# Shaping a minibinder for the protein component of ribonuclease P

The surface covered by this binder centers on an exposed β-strand, flanked by helices and loops that offer aromatic rings, leucines and long, positively charged side chains. It belongs to the ribonuclease P protein component from Clostridia. The starting design, a 77-residue minibinder, pairs its first strand with that target strand and lays its first helix alongside.

Target sequence: MNKKQRLRKNSDFRRVYNRGKSLASFSLVLYYYPNKENIDYNRFGFSISKKIGKAVVRNKLKRRLREIMRLKTDLKKGYDLVIIVRRPAVNLDYAELRGEVDKLLKRAGLLEKEG

Starting binder sequence: DDEDIVFKVFPMLMADILKFLDRNPKLTVEVERYVDDDGKYKINAKVFDEDGKEIDAKEIDEKREKRQKLLDKLLSQ

A model of the two together, with the target as the first chain:
């Protein structure tokens, strides 16, 4: 994932949390908000609490989520997105985690119709 | 600790939603936050079942009101 596609500043996270929509499920929470200045690409933040596990577990989850989002070629551009991991997500394999992410993205209307 | 910022800024509403989802693991909750014309933050929430169908929040509110009215009547005897 490109460095410019990372959501890093607290103010950017606060904007998404305060003004964005969110979808919460058993394993994940998705926040998203349009970024009019970045219509050509998305920015991603991944929030994984220390309560989820040790750094190795959290970094593995973060790498998997970055890969899932990198491969989403049908994802609408111009959004800031934050994915928050809940404890049940730790027990998901890669395909199951991808399926949970896809479900939230579809519900949010962030996937383009197939062209 | 930037990764925990959402739970520190809006803990009460999100905590309630997450507790609800722990009891209802197949449901999904959509939360929209917006600023109204007066500059006040507003919140709208929708609940979806496992098939993606929205559960009518009005029906849930009406059942709670009926339950509360029944309790009030019984307690006033």
């Amino acid at each position: 994932m490109n460095k410019k596609q990372r959501l890093r500043k607290n103010s950017d996270f606060r904007r998404v949390y305060n003004r964005g929509k969110s979808l919460a499920s058993f394993s994940l929470v998705l926040y998203y908000y349009p970024n009019k200045e970045n219509i050509d690409y998305n920015r991603f933040g991944f929030s994984i609490s220390k309560k989820i596990g040790k750094a190795v577990v959290r970094n593995k989850l973060k790498r998997r989520l970055r890969e899932i989002m990198r491969l989403k070629t049908d994802l609408k551009k111009g959004y800031d997105l934050v994915i928050i991991v809940r404890r049940p997500a730790v027990n998901l394999d890669y395909a199951e985690l991808r399926g949970e992410v896809d479900k939230l993205l579809k519900r949010a209307g962030l996937l383009e119709k197939e062209g | 600790d930037d990764e925990d910022i959402v739970f520190k800024v809006f803990p009460m509403l999100m905590a309630d939603i997450l507790k609800f989802l722990d009891r209802n693991p197949k449901l999904t909750v959509e939360v929209e936050r917006y600023v109204d014309d007066d500059g006040k933050y507003k919140i709208n929430a929708k609940v979806f079942d496992e098939d993606g169908k929205e559960i009518d929040a009005k029906e849930i509110d009406e059942k709670r009101e009926k339950r509360q009215k029944l309790l009030d009547k019984l307690l006033s005897q």

All structures and binding outcomes here are computed predictions, not measurements. Each variant is built from, and compared with, the best design so far, called the parent. Substitutions always refer to the binder.

## 1. T28I/E32F

Both substitutions lie in the binder's first strand, where Thr28 grazes the target's Leu23, Ala24, Ser25 and Leu104, and Glu32 rests against the target's Lys21. The T28I/E32F variant is predicted to be a stronger binder than the starting design, and becomes the parent.

Ile28 now nestles against target Leu104, while Phe32 keeps the lysine contact. Binder Arg33 gains a hydrogen bond to the backbone of target Asn18, and binder Ile5 leaves target Tyr17. Isoleucine plausibly suits the nonpolar patch better than threonine, though either substitution could be responsible.

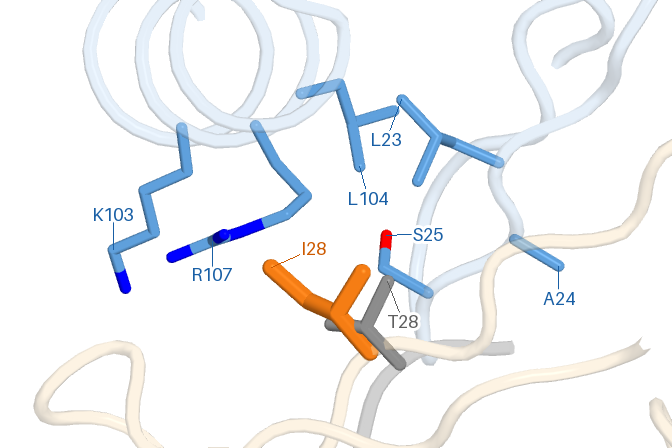
T28I near target Leu23, Ala24 and Leu104, with the old side chain in gray, the new one in orange and target residues in blue. Each close-up shows one of several predicted models, with close polar atoms joined by dashes; the discussion ignores those that don't recur across predictions.

## 2. E3D/D22I

In the binder's first helix, Glu3 has no lasting target contact, while Asp22 forms a salt bridge with target Arg86. Making E3D/D22I in the binder is predicted to weaken binding, so the parent stays.

The variant cannot be placed on the target with confidence. Isoleucine cannot pair with arginine's charge, making the salt bridge the likelier explanation, but the two changes are not separated here.

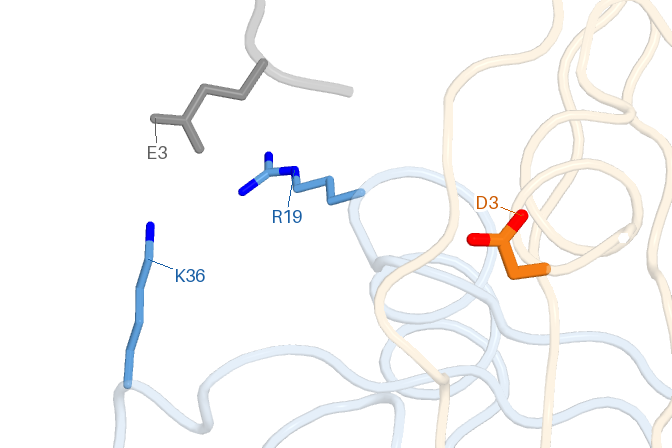
E3D near target Arg19 and Lys36, with the variant overlaid on the parent's pose.

## 3. V9Q

Val9, in the binder's first helix, leans on the target's Tyr17 and Asn18. If V9Q goes ahead, the parent is expected to be roughly matched as a binder. Valine is retained.

Gln9 touches only the tyrosine. Elsewhere, binder Asp2 meets target Ser47, binder Glu3 hydrogen-bonds to target Ser49, and binder Ile5 returns to target Tyr17. These extra contacts bring no evident net benefit.

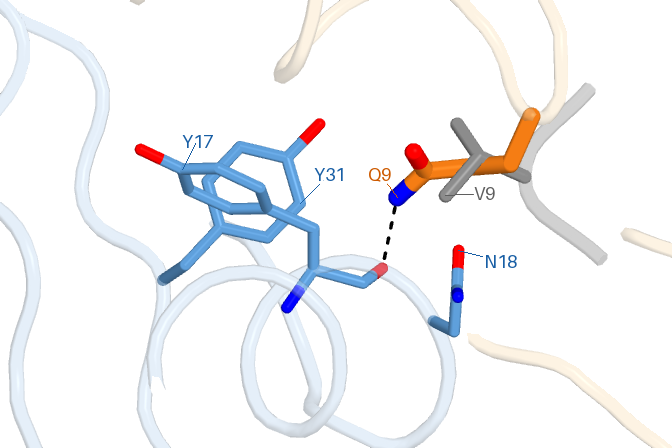
V9Q beside target Tyr17, Asn18 and Tyr31.

## 4. I28S

Serine replaces the binder's Ile28, the first-strand residue lying against target Leu104. It would seem that I28S leaves predicted affinity lower, and the variant is set aside.

No reliable bound arrangement emerges. Small, polar serine probably cannot cover the leucine as isoleucine does, which also fits the marginal contact threonine makes at this position.

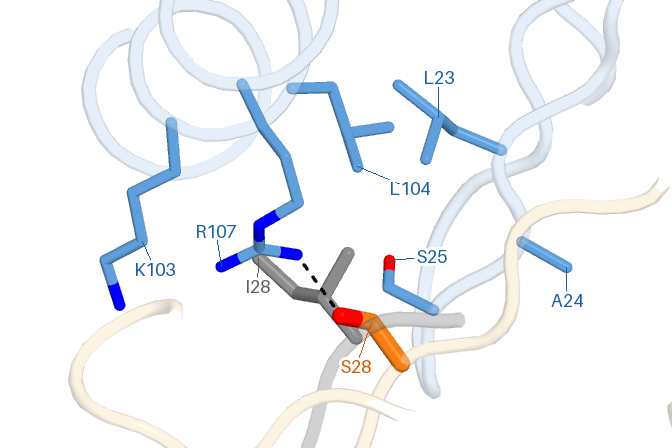
I28S among target Leu23, Ala24, Ser25 and Leu104.

## 5. G52D

Gly52 sits in a binder loop, its backbone hydrogen-bonded to target Arg107. Seemingly, the G52D variant's computed affinity is about the same as the parent's, so glycine stays.

Asp52 trades that bond for packing and a salt bridge with the same arginine, while binder Val9 loses touch with target Tyr17. The charge pair may only just repay the cost of shedding water and losing the earlier contacts.

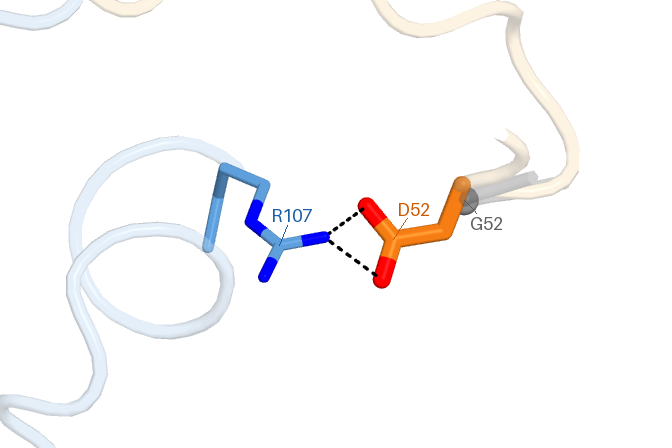
G52D next to target Arg107.

## 6. D22A

This substitution trims the binder's Asp22, the helical partner of target Arg86, to a methyl side chain. The D22A variant is modelled as a weaker binder than the parent and is dropped.

Its position on the target is uncertain. Alanine is comfortable in helices and nothing else changes, so the missing salt bridge is a more convincing cause than a damaged fold.

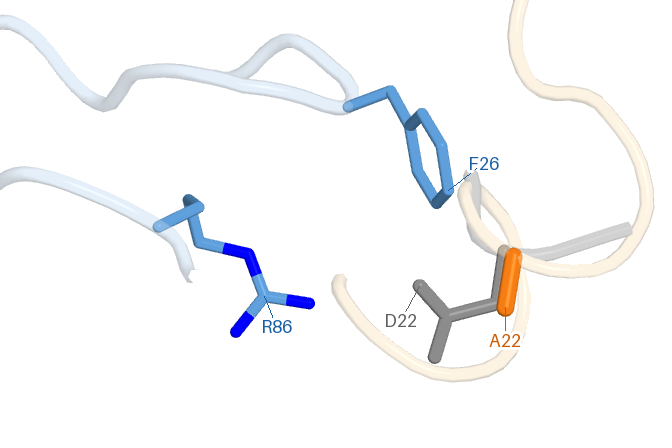
D22A with target Phe26 and Arg86.

## 7. E3Y

Glu3, near the start of the binder's first helix, has no consistent partner on the target. E3Y in the binder leaves predicted binding essentially as is, and is not carried forward.

Tyr3 makes a backbone hydrogen bond to target Ser47. Such a bond needs no aromatic ring, which may be why the larger side chain offers no advantage.

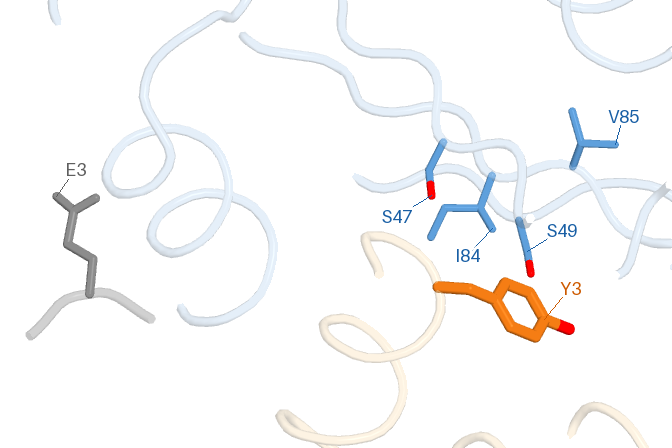
E3Y near target Ser47, Ser49 and Ile84, with the parent overlaid on the variant's pose.

## 8. D4E/L21W

Both changes fall in the binder's first helix. Asp4 has no stable contact in the parent, whereas Leu21 fits against the target's Ala24 and Ser25. If D4E/L21W goes ahead, the parent is predicted to be the better binder by far, so it stays.

There is no trustworthy bound structure to inspect. Tryptophan may be too bulky for the space beside the target strand, although a contribution from D4E cannot be excluded.

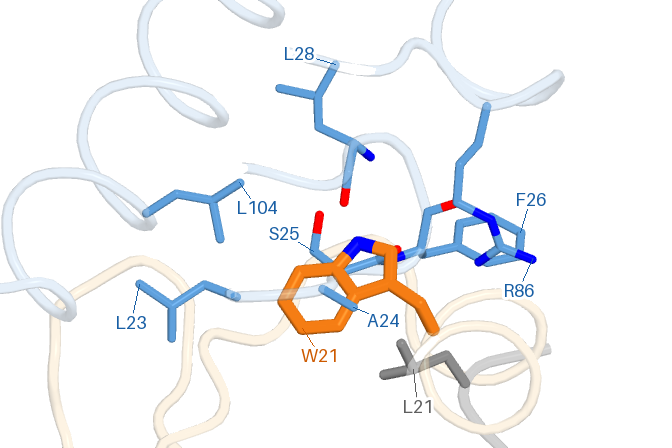
L21W near target Ala24, Ser25 and Phe26, with the variant overlaid on the parent's pose.

## 9. P11M

Pro11 lies within the binder's first helix and makes no sustained contact with the target. It would seem that P11M leaves modelled affinity far higher. This variant becomes the parent.

Met11 itself only brushes target Tyr31. Nearby, however, binder Phe7 now settles on target Tyr17 and Asn18, and binder Phe10 on target Tyr31, while binder Val9 gives up target Tyr17. Proline lacks the amide hydrogen needed for a helical hydrogen bond and tends to introduce a kink. Replacing it probably lets the helix present both phenylalanines to the target.

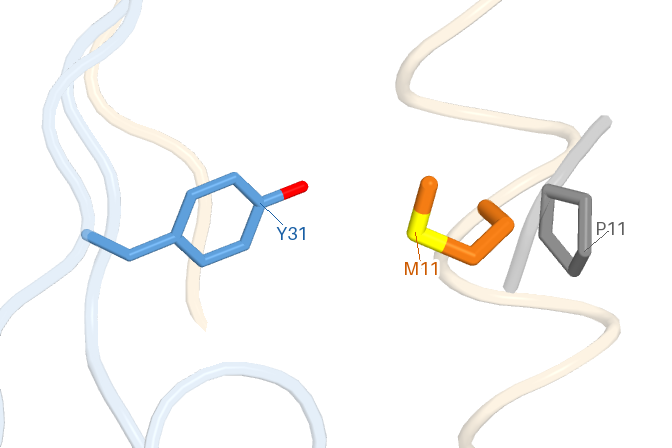
P11M beside target Tyr31.

## 10. D51N

This substitution removes the charge from Asp51, a binder loop residue with no regular target contact. The D51N variant's predicted affinity is seemingly about the same as the parent's, and the parent is kept.

Asn51 finds no partner either, suggesting that this charge matters little to the interface.

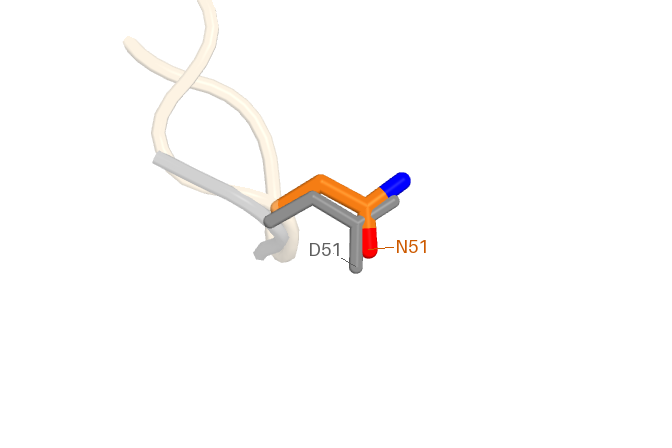
D51N, with no target residue close enough to show.

## 11. L18N/F48Y

Leu18, in the binder's first helix, lies against target Arg86 and makes a backbone hydrogen bond to it. Phe48, in the binder's second strand, rests on target Arg107. The L18N/F48Y variant is predicted to be a far weaker binder than the parent and is discarded.

Both new residues preserve those interactions. Binder Met14 gains contact with target Ser22, while binder Val31 loses a backbone hydrogen bond to that serine. These shifts hardly explain so large a drop. Asparagine's polarity and poor fit to helices may contribute, but the tyrosine could share the blame.

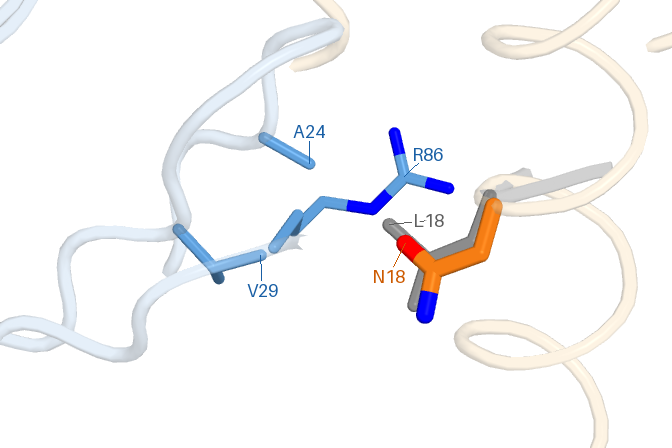
L18N among target Ala24, Val29 and Arg86.

## 12. V29L/E30S

In the binder's first strand, Val29 pairs backbone to backbone with target Ala24, and Glu30 lies across target Leu23. Introducing V29L/E30S weakens computed binding, so neither change is kept.

Leu29 maintains the backbone bond, but Ser30 only skims target Ser22 and Leu23. The loss could reflect serine's shorter reach, leucine's weaker preference for strands compared with valine, or both.

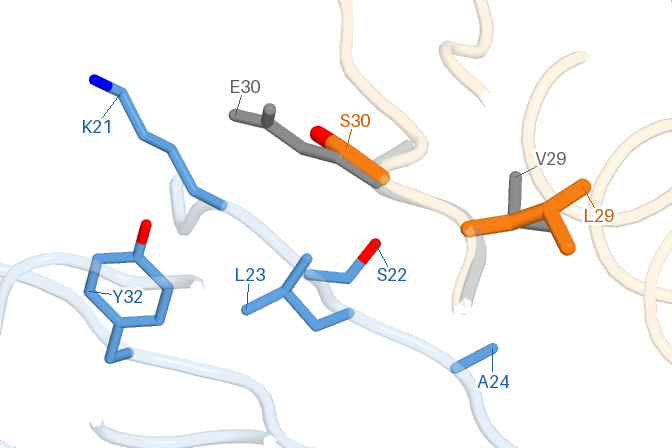
V29L/E30S opposite target Ser22, Leu23 and Ala24.

## 13. R33P

Arg33, in the binder's first strand, hydrogen-bonds to the backbones of target Tyr17, Asn18 and Gly20 and also presses against that asparagine. If R33P goes ahead, the parent is expected to be outperformed as a binder. The variant takes its place.

Pro33 has only glancing contact with target Asn18 and Gly20, yet binder Ile28 picks up target Leu23, and binder Phe32 re-establishes contact with target Lys21. Proline may hold the backbone in a shape that seats the strand better, while the flexible arginine's hydrogen bonds may be worth less than they appear.

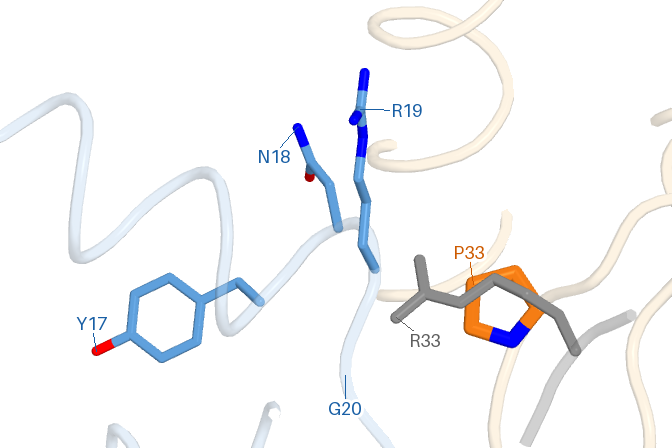
R33P beside target Tyr17, Asn18, Arg19 and Gly20.

## 14. F7W

Tryptophan replaces Phe7, which reaches from the binder's first helix to target Tyr17 and Asn18. It would seem that F7W leaves predicted affinity about where it was, and phenylalanine stays.

Trp7 touches the same residues. The site apparently has room for a larger aromatic group without rewarding it.

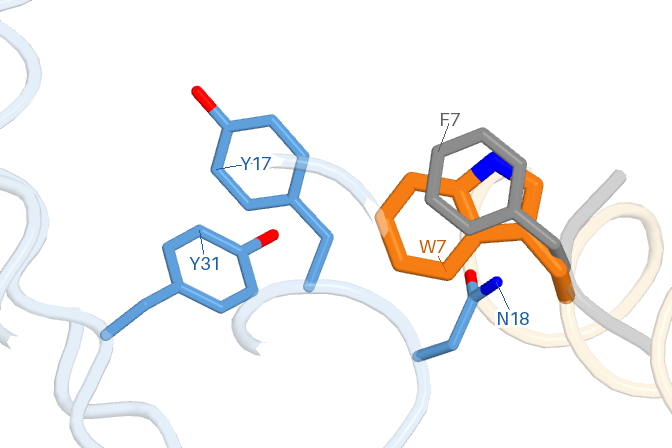
F7W with target Tyr17, Asn18 and Tyr31.

## 15. L18E/D22F

These binder positions, a helical turn apart, both engage target Arg86: Leu18 through packing and a backbone hydrogen bond, Asp22 through its salt bridge. Compared with the parent's, the L18E/D22F variant's modelled affinity is lower, so the parent remains.

Glu18 still touches the arginine, but both the hydrogen bond and the salt bridge disappear. Phe22 meets target Phe26 instead, and binder Met14 reaches target Val29. The new nonpolar contacts and relocated negative charge apparently cannot replace the original arrangement, though each substitution's share is unknown.

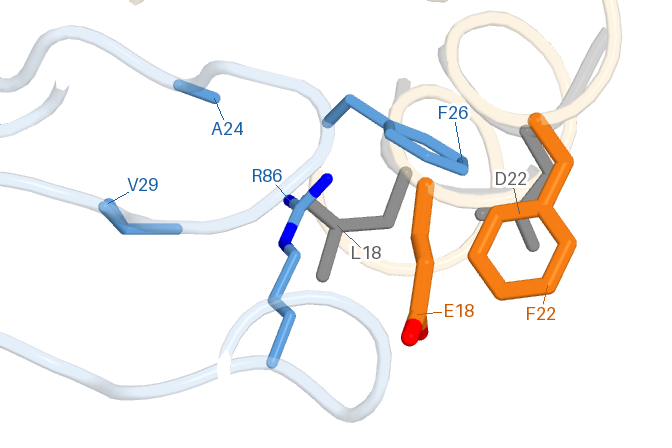
L18E/D22F near target Phe26, Val29 and Arg86.

## 16. K8R

Lys8 belongs to the binder's first helix and does not steadily engage the target. The K8R variant is predicted to be much the same as the parent in binding and is not adopted.

Arg8 also lacks a partner, so exchanging one positive side chain for another probably goes unnoticed at the interface.

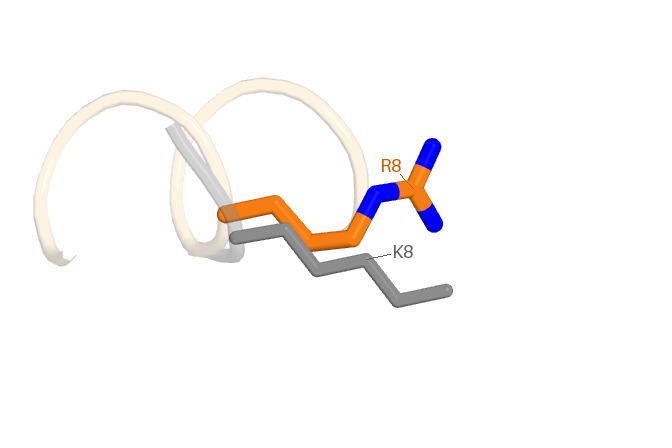
K8R, with no target residue near enough to draw.

## 17. L18A

Alanine shortens the binder's Leu18, whose side chain and backbone hydrogen bond link the first helix to target Arg86. L18A in the binder is predicted to weaken binding, and leucine is retained.

Ala18 keeps the hydrogen bond but loses the packing. A sizeable nonpolar side chain seems useful here. That reading also fits the asparagine and glutamate variants, whose polar side chains still reach the arginine, although each carries a second substitution.

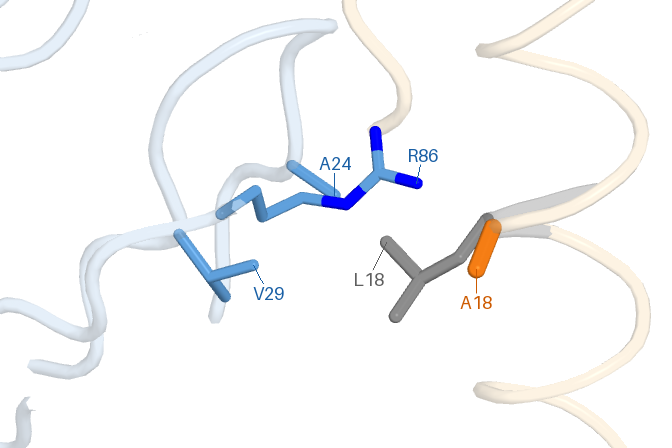
L18A beside target Ala24, Val29 and Arg86.

## What this target wants from a binder

The best design overall carries P11M/T28I/E32F/R33P. It is predicted to bind far better than the starting design, and its interface is modelled with confidence.

Final binder sequence: DDEDIVFKVFMMLMADILKFLDRNPKLIVEVFPYVDDDGKYKINAKVFDEDGKEIDAKEIDEKREKRQKLLDKLLSQ

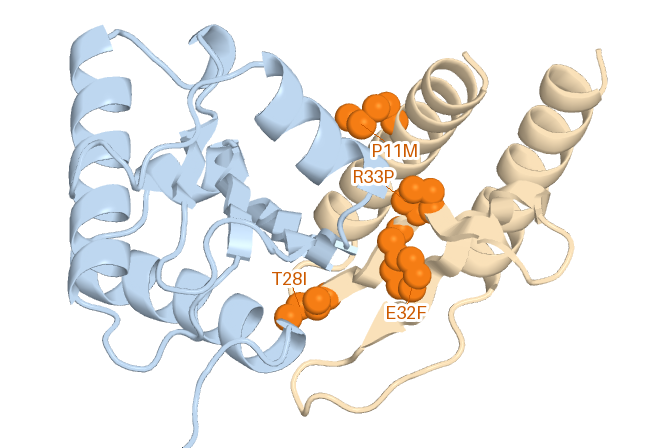
The whole final complex, with the target in pale blue, the binder in pale orange and side chains that differ from the start as orange spheres.

The predictions favor a paired strand, with binder Val29 and Val31 bonded to the backbones of target Ala24 and Ser22. Binder position 28 prefers a hydrophobic side chain such as isoleucine to cover target Leu23 and Leu104. Binder Glu30 and Phe32 add packing against target Leu23 and Lys21, and proline is favored over arginine at binder position 33.

Along the binder's helix, the predictions favor methionine over proline at position 11, an aromatic ring at position 7 against target Tyr17 and Asn18, and Phe10 against target Tyr31. Target Arg86 is best served by the binder's nonpolar Leu18 together with its acidic Asp22, while binder Leu21 fits against target Ala24 and Ser25. Binder Pro25 on target Phe26, and binder Phe48 and Gly52 at target Arg107, round out the main contacts.

The clearest things to avoid in the binder are losing the carboxylate at position 22 and shrinking position 18 or 28. Paired substitutions also caution, less directly, against extra bulk at 21, polarity at 18, and changing 29 and 30 together. New polar contacts at the margins bring little predicted gain, and the designs that fare best are those that appear to seat the helix and strand well.